The surface this nanobody covers on its target, a bacterial VapC family toxin from a type II toxin-antitoxin system, is made of helices, strands and loops, with hydrophobic side chains lying among acidic and basic ones.

Target sequence: MTSIVVDASVIVKWLFPHGGNEANTDKALRLFTEIEAERHAVRQPPHWLAEAAAVAVRIDPSTAREKIAAFFDLQFATLASVEVYSAACALSSELGHHLFDTLYHAVALADDCVLVTADERYYQKAKRFGAIVLLADFDTSQ

Starting nanobody: QVQLQESGGGLVQAGGSLRLSCAASGSISSFDAMGWYRQAPGKQREFVAISPAGSNDYAGSVKGRFTISRDNAKNTVYLQMNSLEPEDTAVYYCNVYRRLRDYWGQGTQVTVSA

Co-folded model of the target and the binder:
């Protein structure tokens, strides 16, 4: 069983499933169900919950506390190391992409995981480095 | 920790076909991107094709003529090159990026004569 990393593009679909593309939202919700059923182990960079909280507060502050408490209870393992931050910096510089986003990919590269993302722009920039798959394509890998 | 060995290069007339192979030694996951690059004399190395976890992708100049495929059980990636043109003449390199490192093969020469 390969461990996965999920970035903010997937997490936002978990937070607000009625606000986006239905095909990607359905796949995000299925992935969440698979994670709850322990079919995937999840690894995250340490800032993932703070980023989720920022999104939740910005979009609907009245439900943010409740949603973040539920995410905290998922108990996703986190990975921080000099190797992760160094890789995130290199990705950010080479791809011209924000560090907070490249940290997710850096965790996947460092810990033999795969990043599941709905961010097609990042995927097209970064796909040559591997350890990344579009949410839309994730189930077809099985 | 990954070593890549290309094979299948050679001399072919324009319009012909070649199939390149690249065998990887060591552990390769289906989520590692394997791909092909090429370098013509006096030019920089350029992208040809990639087999990532998702859909394959190609340089515009080879779309419709080249097909990348992959056998994960054998840790091998292939490049089927059809309708070859003299401009395809280059050293072709296999590549994988894994655990924060690029790995490259030695390259295999493809020469397309008019």
């Amino acid at each position: 069983m390969t461990s996965i990393v999920v970035d903010a593009s997937v997490i936002v679909k978990w937070l607000f499933p009625h606000g986006g593309n239905e095909a990607n939202t359905d796949k995000a919700l299925r992935l969440f169900t698979e994670i709850e059923a322990e079919r995937h182990a999840v690894r995250q960079p340490p800032h993932w919950l703070a980023e989720a909280a920022a999104v939740a507060v910005r979009i609907d502050p009245s439900t943010a506390r409740e949603k973040i408490a539920a995410f905290f209870d998922l108990q996703f393992a986190t990975l921080a190391s000099v190797e992760v931050y160094s890789a995130a910096c290199a990705l950010s510089s080479e791809l011209g992409h924000h560090l907070f986003d490249t940290l997710y990919h850096a965790v996947a590269l460092a810990d033999d995981c795969v990043l599941v993302t709905a961010d097609e722009r990042y995927y097209q920039k970064a796909k040559r480095f591997g350890a990344i798959v579009l949410l839309a394509d994730f189930d077809t890998s099985q | 920790q990954v070593q890549l060995q290309e094979s299948g290069g050679g001399l072919v007339q324009a319009g012909g076909s070649l199939r390149l192979s690249c065998a990887a030694s060591g552990s390769i996951s289906s989520f590692d991107a394997m791909g092909w690059y090429r370098q013509a004399p006096g030019k920089q190395r350029e992208f040809v094709a990639i087999s990532p976890a998702g859909s394959n992708d190609y340089a515009g100049s080879v779309k419709g003529r080249f097909t990348i495929s992959r056998d994960n059980a054998k840790n091998t990636v292939y490049l089927q090159m059809n309708s070859l043109e003299p401009e395809d003449t280059a050293v072709y390199y296999c590549n994988v990026y894994r655990r924060l490192r690029d790995y490259w093969g030695q390259g295999t020469q493809v020469t397309v004569s008019a």

All structures and binding outcomes here are computed predictions, not measurements. Numbering runs sequentially along each chain and follows no antibody scheme. Each round edits the running best, which at first is the starting nanobody.

## Round 1: L100F/D102S

What happens when the binder's CDR3 loop takes L100F/D102S?

Result: Computed binding goes down sharply. In the starting design, binder L100 rests against target A87 and L109, while binder D102 forms a salt bridge with target R128. The variant cannot be placed reliably on the target. Either the bulkier ring or the missing charge could be responsible.

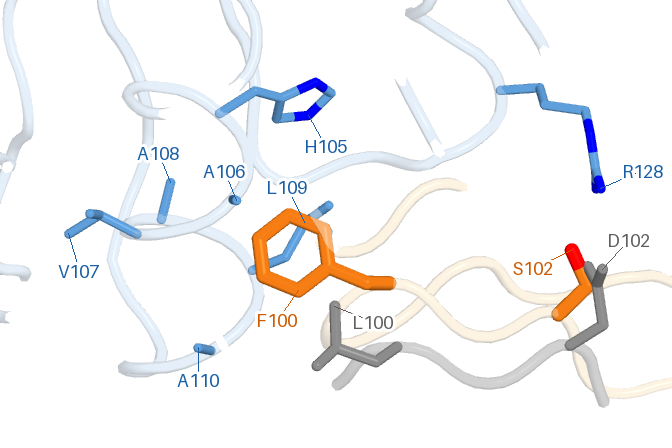
L100F/D102S overlaid on the earlier pose near target L109, A110 and R128, with old side chains gray, new ones orange and target residues blue. Here and below, any dashes link polar atoms that lie close in one sampled model; the text goes by what most predictions agree on, which may be fewer bonds.

## Round 2: L100G

How does the starting design respond to L100G?

Result: The edit is predicted to be strongly deleterious. Glycine removes the side chain that meets target A87 and L109, and no dependable complex emerges. Lost hydrophobic packing is a likely cause, and a more flexible loop may add to the cost.

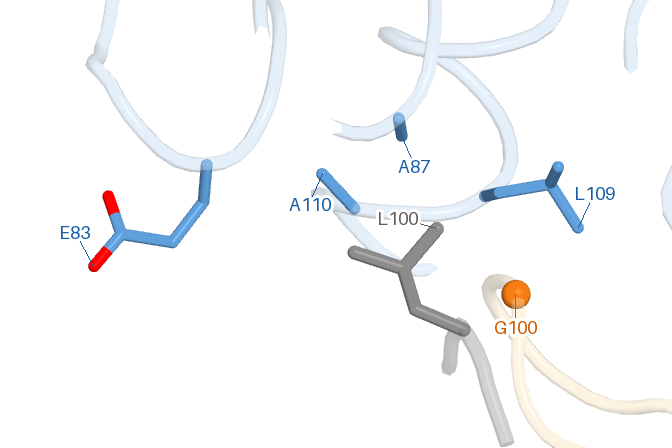
L100G on the earlier pose, near target E83, A87, L109 and A110.

## Round 3: A53P

What does A53P, a proline in CDR2, do?

Result: It is predicted to be neutral and is not kept. Proline preserves alanine's contact with target V133, and a backbone hydrogen bond to target Y123 appears. The loop seems to tolerate the stiffer residue, but the added contact brings no evident gain.

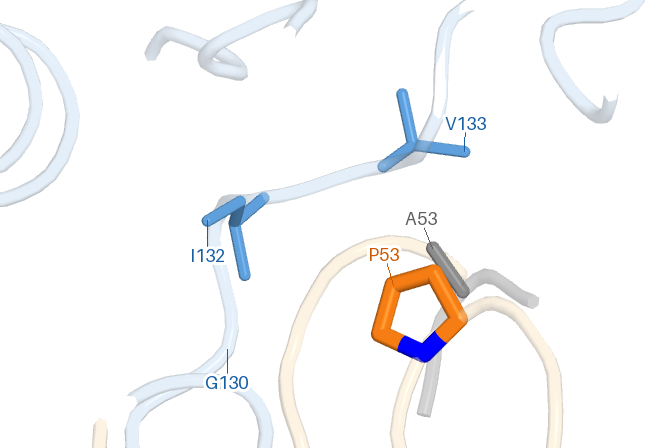
A53P beside target G130, I132 and V133.

## Round 4: A33Y

What follows when CDR1 gains an aromatic ring through A33Y?

Result: Computed binding goes far down. The methyl group of binder A33 sits against target R128, and with tyrosine there the nanobody has no well-defined placement. The position may simply lack room for a ring.

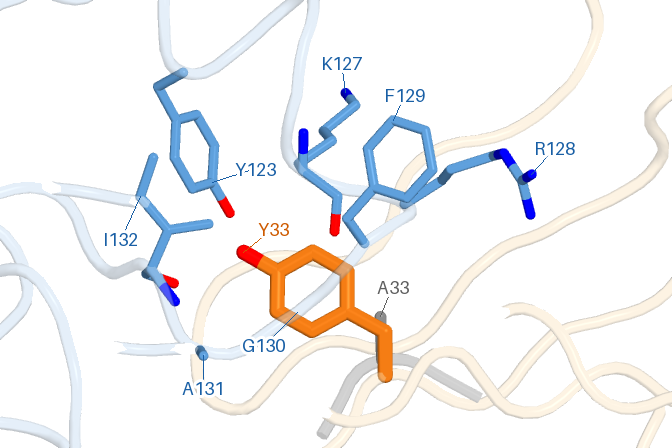
A33Y on the earlier pose, near target K127, R128 and F129.

## Round 5: A33H

How does a smaller ring fare, with A33H?

Result: This too is predicted to be strongly deleterious, leaving no trustworthy model of the contacts. Histidine and tyrosine differ in chemistry, but both are much larger than alanine, which suggests that space beside target R128 is the limit.

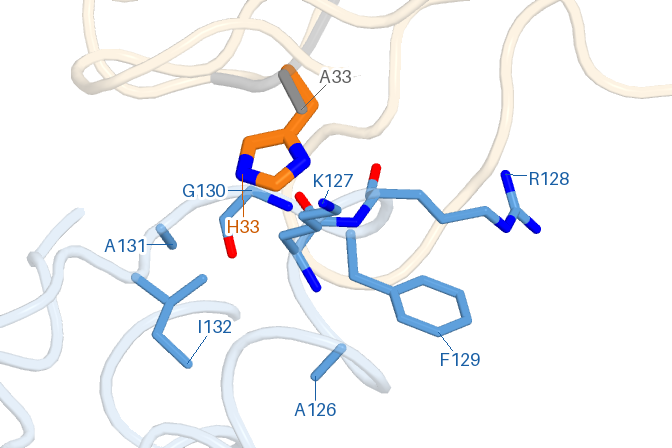
A33H on the earlier pose, near target K127, R128 and F129.

## Round 6: R99Y

What comes of trading a CDR3 charge for a ring, with R99Y?

Result: Computed binding goes up, and this variant becomes the running best. Binder R99 only grazes target L109 and D112, and the tyrosine replacing it makes no consistent contact with the target. The contacts do not explain the gain.

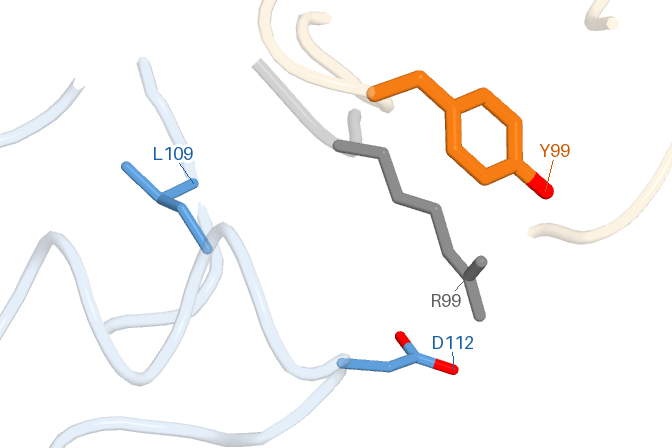
R99Y with target L109 and D112.

## Round 7: F31S/N95H

With R99Y in place, what is the effect of F31S/N95H, in CDR1 and CDR3?

Result: The pair is predicted to be highly deleterious. Binder F31 lies against target T2 and V114 and shares a backbone-to-backbone hydrogen bond with target A131, while binder N95 just brushes target R128. The variant's placement is uncertain. Serine could keep the backbone bond but cannot supply the ring's packing, though the larger histidine may also be at fault.

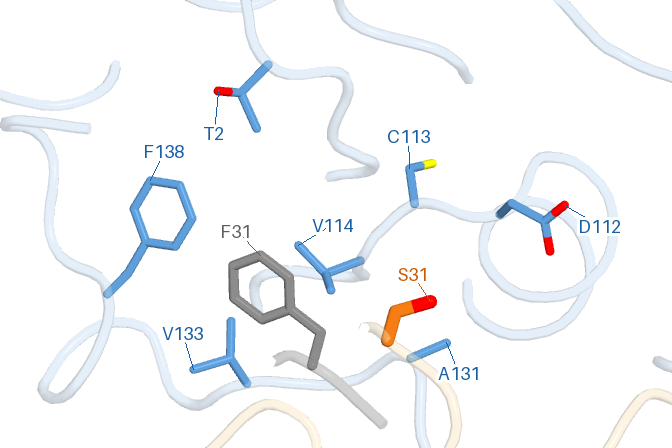
F31S among target T2, C113, V114 and A131.

## Round 8: S55H

Where does S55H, in CDR2, take the design?

Result: Computed binding goes down steeply. Binder S55 scarcely reaches target Y123 and D137, yet histidine there leaves no reliable complex. Such faint contacts do not account for so large a loss, although the rigid ring may fit poorly.

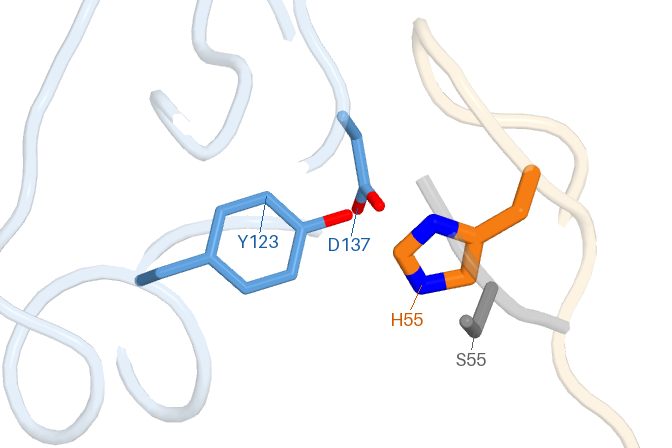
S55H with target Y123 and D137.

## Round 9: Y97F/D102K

What should we expect from Y97F/D102K in CDR3?

Result: A strongly deleterious effect is predicted. Beforehand, binder Y97 leans on target L109 and F129, and binder D102 pairs with target R128. Afterward, no contacts can be assigned with confidence. Putting a positive lysine near that arginine is a plausible cause, but its effect cannot be separated from the loss of the tyrosine hydroxyl.

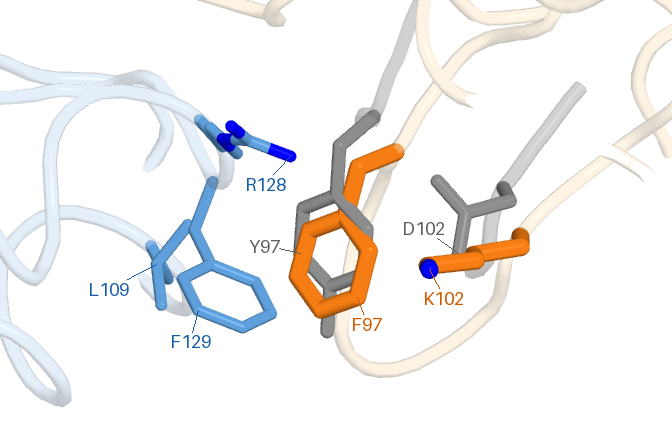
Y97F/D102K with target L109, R128 and F129.

## Round 10: Y97V

And if that tyrosine becomes a small branched residue, with Y97V?

Result: The edit is predicted to be beneficial and joins R99Y in the running best. Valine keeps the contact with target F129 and meets target R128 in place of L109.

Contacts change elsewhere too. Binder S29 gains target D112, binder F31 gains target D112 and C113 while leaving T2, and binder A53 loses target V133. The smaller side chain may let the whole nanobody settle differently.

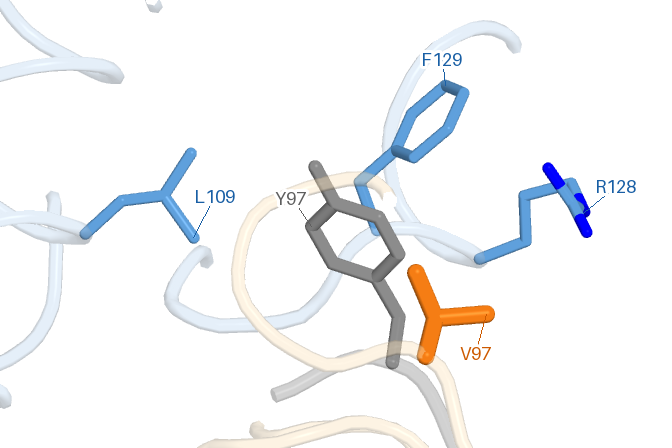
Y97V beside target L109, R128 and F129.

## Round 11: S55R/D102E

How do the longer side chains of S55R/D102E fare in CDR2 and CDR3?

Result: Computed binding goes down, so the pair is dropped. In the running best, binder S55 now hydrogen-bonds to target D137. Arginine makes a salt bridge there instead and adds a backbone hydrogen bond to target Y123, while binder E102 retains the bridge to target R128. These contacts look favorable and leave the loss unexplained. In general, ordering long charged side chains and stripping away their water can cost more than a salt bridge returns.

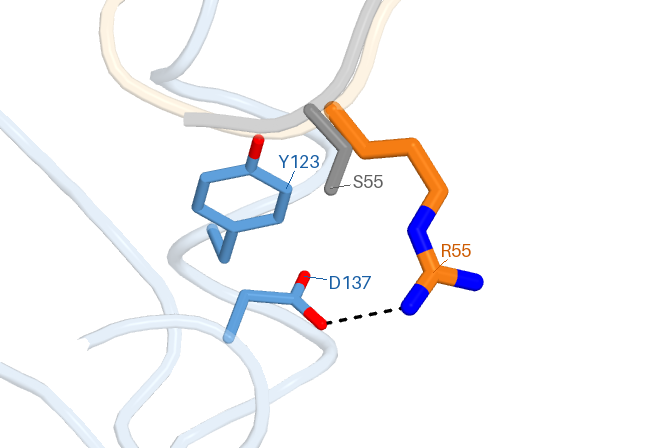
S55R with target Y123 and D137.

## Round 12: Y99F

What does removing a CDR3 hydroxyl with Y99F do?

Result: Computed binding holds about level, and tyrosine stays. In the current design, binder Y99 rests on target L109 and A110. Phenylalanine keeps both and adds target E83 and A87, while binder F31 loses target D112. The hydroxyl appears dispensable.

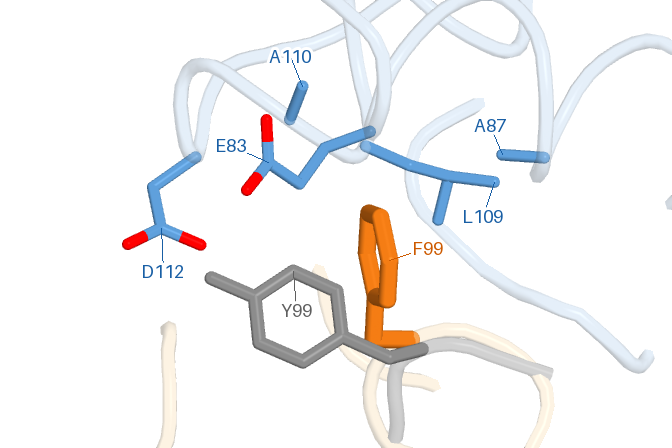
Y99F among target E83, A87, L109, A110 and D112.

## Round 13: P52R/G54S

How does the design take P52R/G54S in CDR2?

Result: Together the edits are predicted to be severely deleterious. Binder P52 lies against target K127, and binder G54 skims target Y123, I132 and V133. The variant finds no convincing position. Arginine could be repelled by the target's lysine, and replacing either proline or glycine could reshape the loop, so neither edit can be singled out.

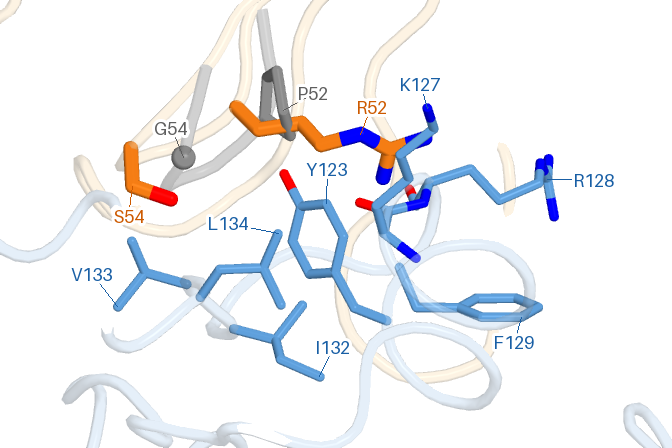
P52R/G54S on the earlier pose, near target Y123, K127, I132 and V133.

## Round 14: D57E

What happens when D57E lengthens an acidic side chain in CDR2?

Result: The prediction is neutral, and the running best stands. Glutamate keeps aspartate's salt bridge with target K127 and also lies against that lysine, while binder F31 loses its contact with target D112. Either acid seems able to serve here.

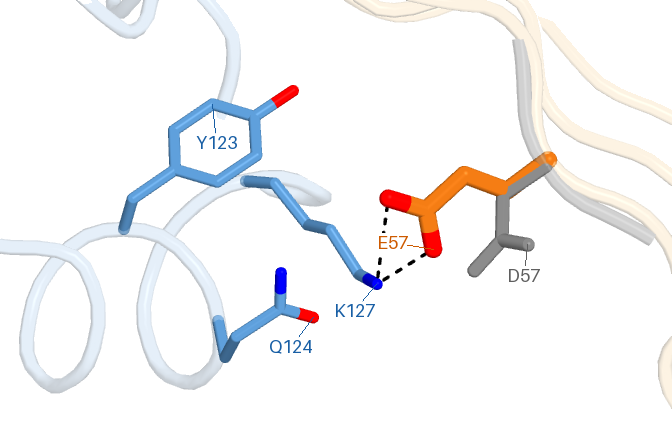
D57E with target Y123, Q124 and K127.

## Round 15: S55L/Y99R

What about S55L/Y99R, which puts leucine in CDR2 and returns arginine to CDR3?

Result: Computed binding goes up, and both edits enter the running best. Binder L55 presses against target D137, replacing serine's hydrogen bond. Binder R99 trades tyrosine's packing for hydrogen bonds to the backbone of target L109 and A110, plus a salt bridge with target D112. Meanwhile, binder F31 loses target D112 and binder P52 loses target K127.

The same arginine makes only faint contacts in the starting design, so the intervening Y97V or the accompanying S55L may position it better. Neither edit in this pair is tested alone, and the gain belongs to the two together.

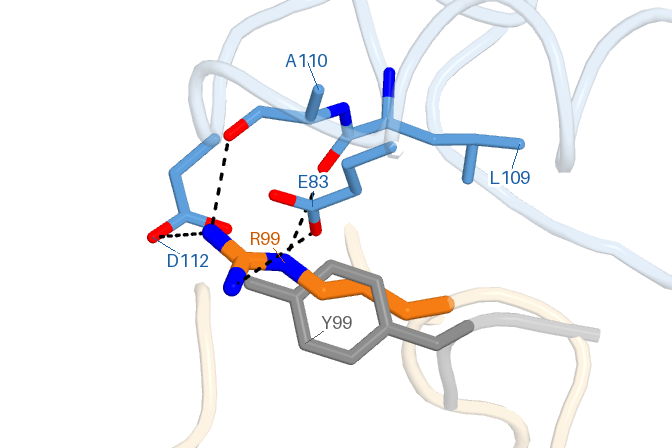
Y99R among target E83, L109, A110 and D112.

## Round 16: I50D/L100G

What does I50D/L100G, in CDR2 and CDR3, do to this design?

Result: Computed binding goes down by a wide margin. In the running best, binder I50 lies against target R128, and binder L100 nestles among target A87, L91, L109 and F129. Aspartate might in principle pair with the arginine, but no credible complex is obtained. L100G alone is strongly deleterious in the prediction for round 2 and may suffice here, leaving the effect of I50D unknown.

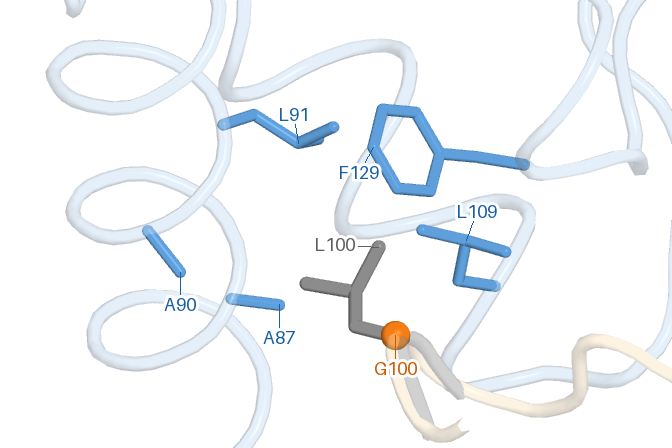
L100G on the earlier pose, near target A87, A90, L91, L109 and F129.

## The overall best design

The best design comes from round 15. Because binder position 99 has returned to arginine, it differs from the start only by S55L/Y97V. Its predicted binding is far better than the starting nanobody's, and its interface is modelled with confidence.

Final nanobody: QVQLQESGGGLVQAGGSLRLSCAASGSISSFDAMGWYRQAPGKQREFVAISPAGLNDYAGSVKGRFTISRDNAKNTVYLQMNSLEPEDTAVYYCNVVRRLRDYWGQGTQVTVSA

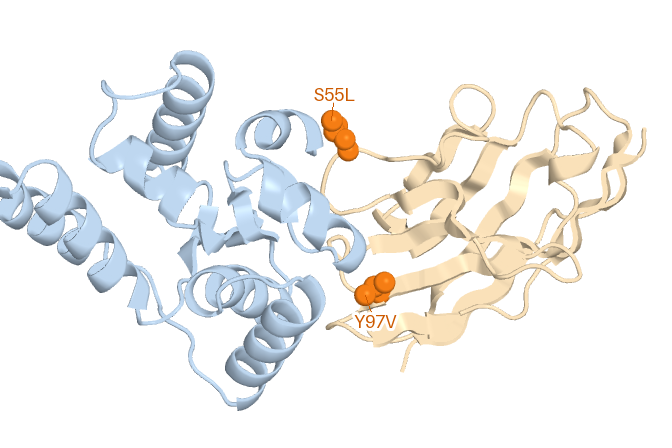
The whole final complex, with the target pale blue, the binder pale orange and the S55L/Y97V side chains as orange spheres.

## What this target wants from a binder

The predictions favor hydrophobic packing supported by complementary charges. Binder L100 covers the patch of target A87, L91, L109 and F129, and a compact valine at binder position 97 is preferred to tyrosine beside target F129. Binder F31 lies against target C113, V114 and A131 and hydrogen-bonds to the last through the backbone, while binder I50 meets target R128.

Among the charges, binder D57 pairs with target K127, where glutamate does about as well, and binder D102 pairs with target R128. Binder R98 and R99 both engage target D112. Position 99 depends on its setting: tyrosine is favored in the starting nanobody, whereas the best design has arginine alongside binder L55 and V97.

The predictions argue against large rings at binder position 33, histidine at 55 and glycine at 100. They also disfavor the paired edits that remove binder F31, take away the negative charge at 102, or replace P52 and G54, and to a lesser degree S55R/D102E, although the individual causes there remain unresolved.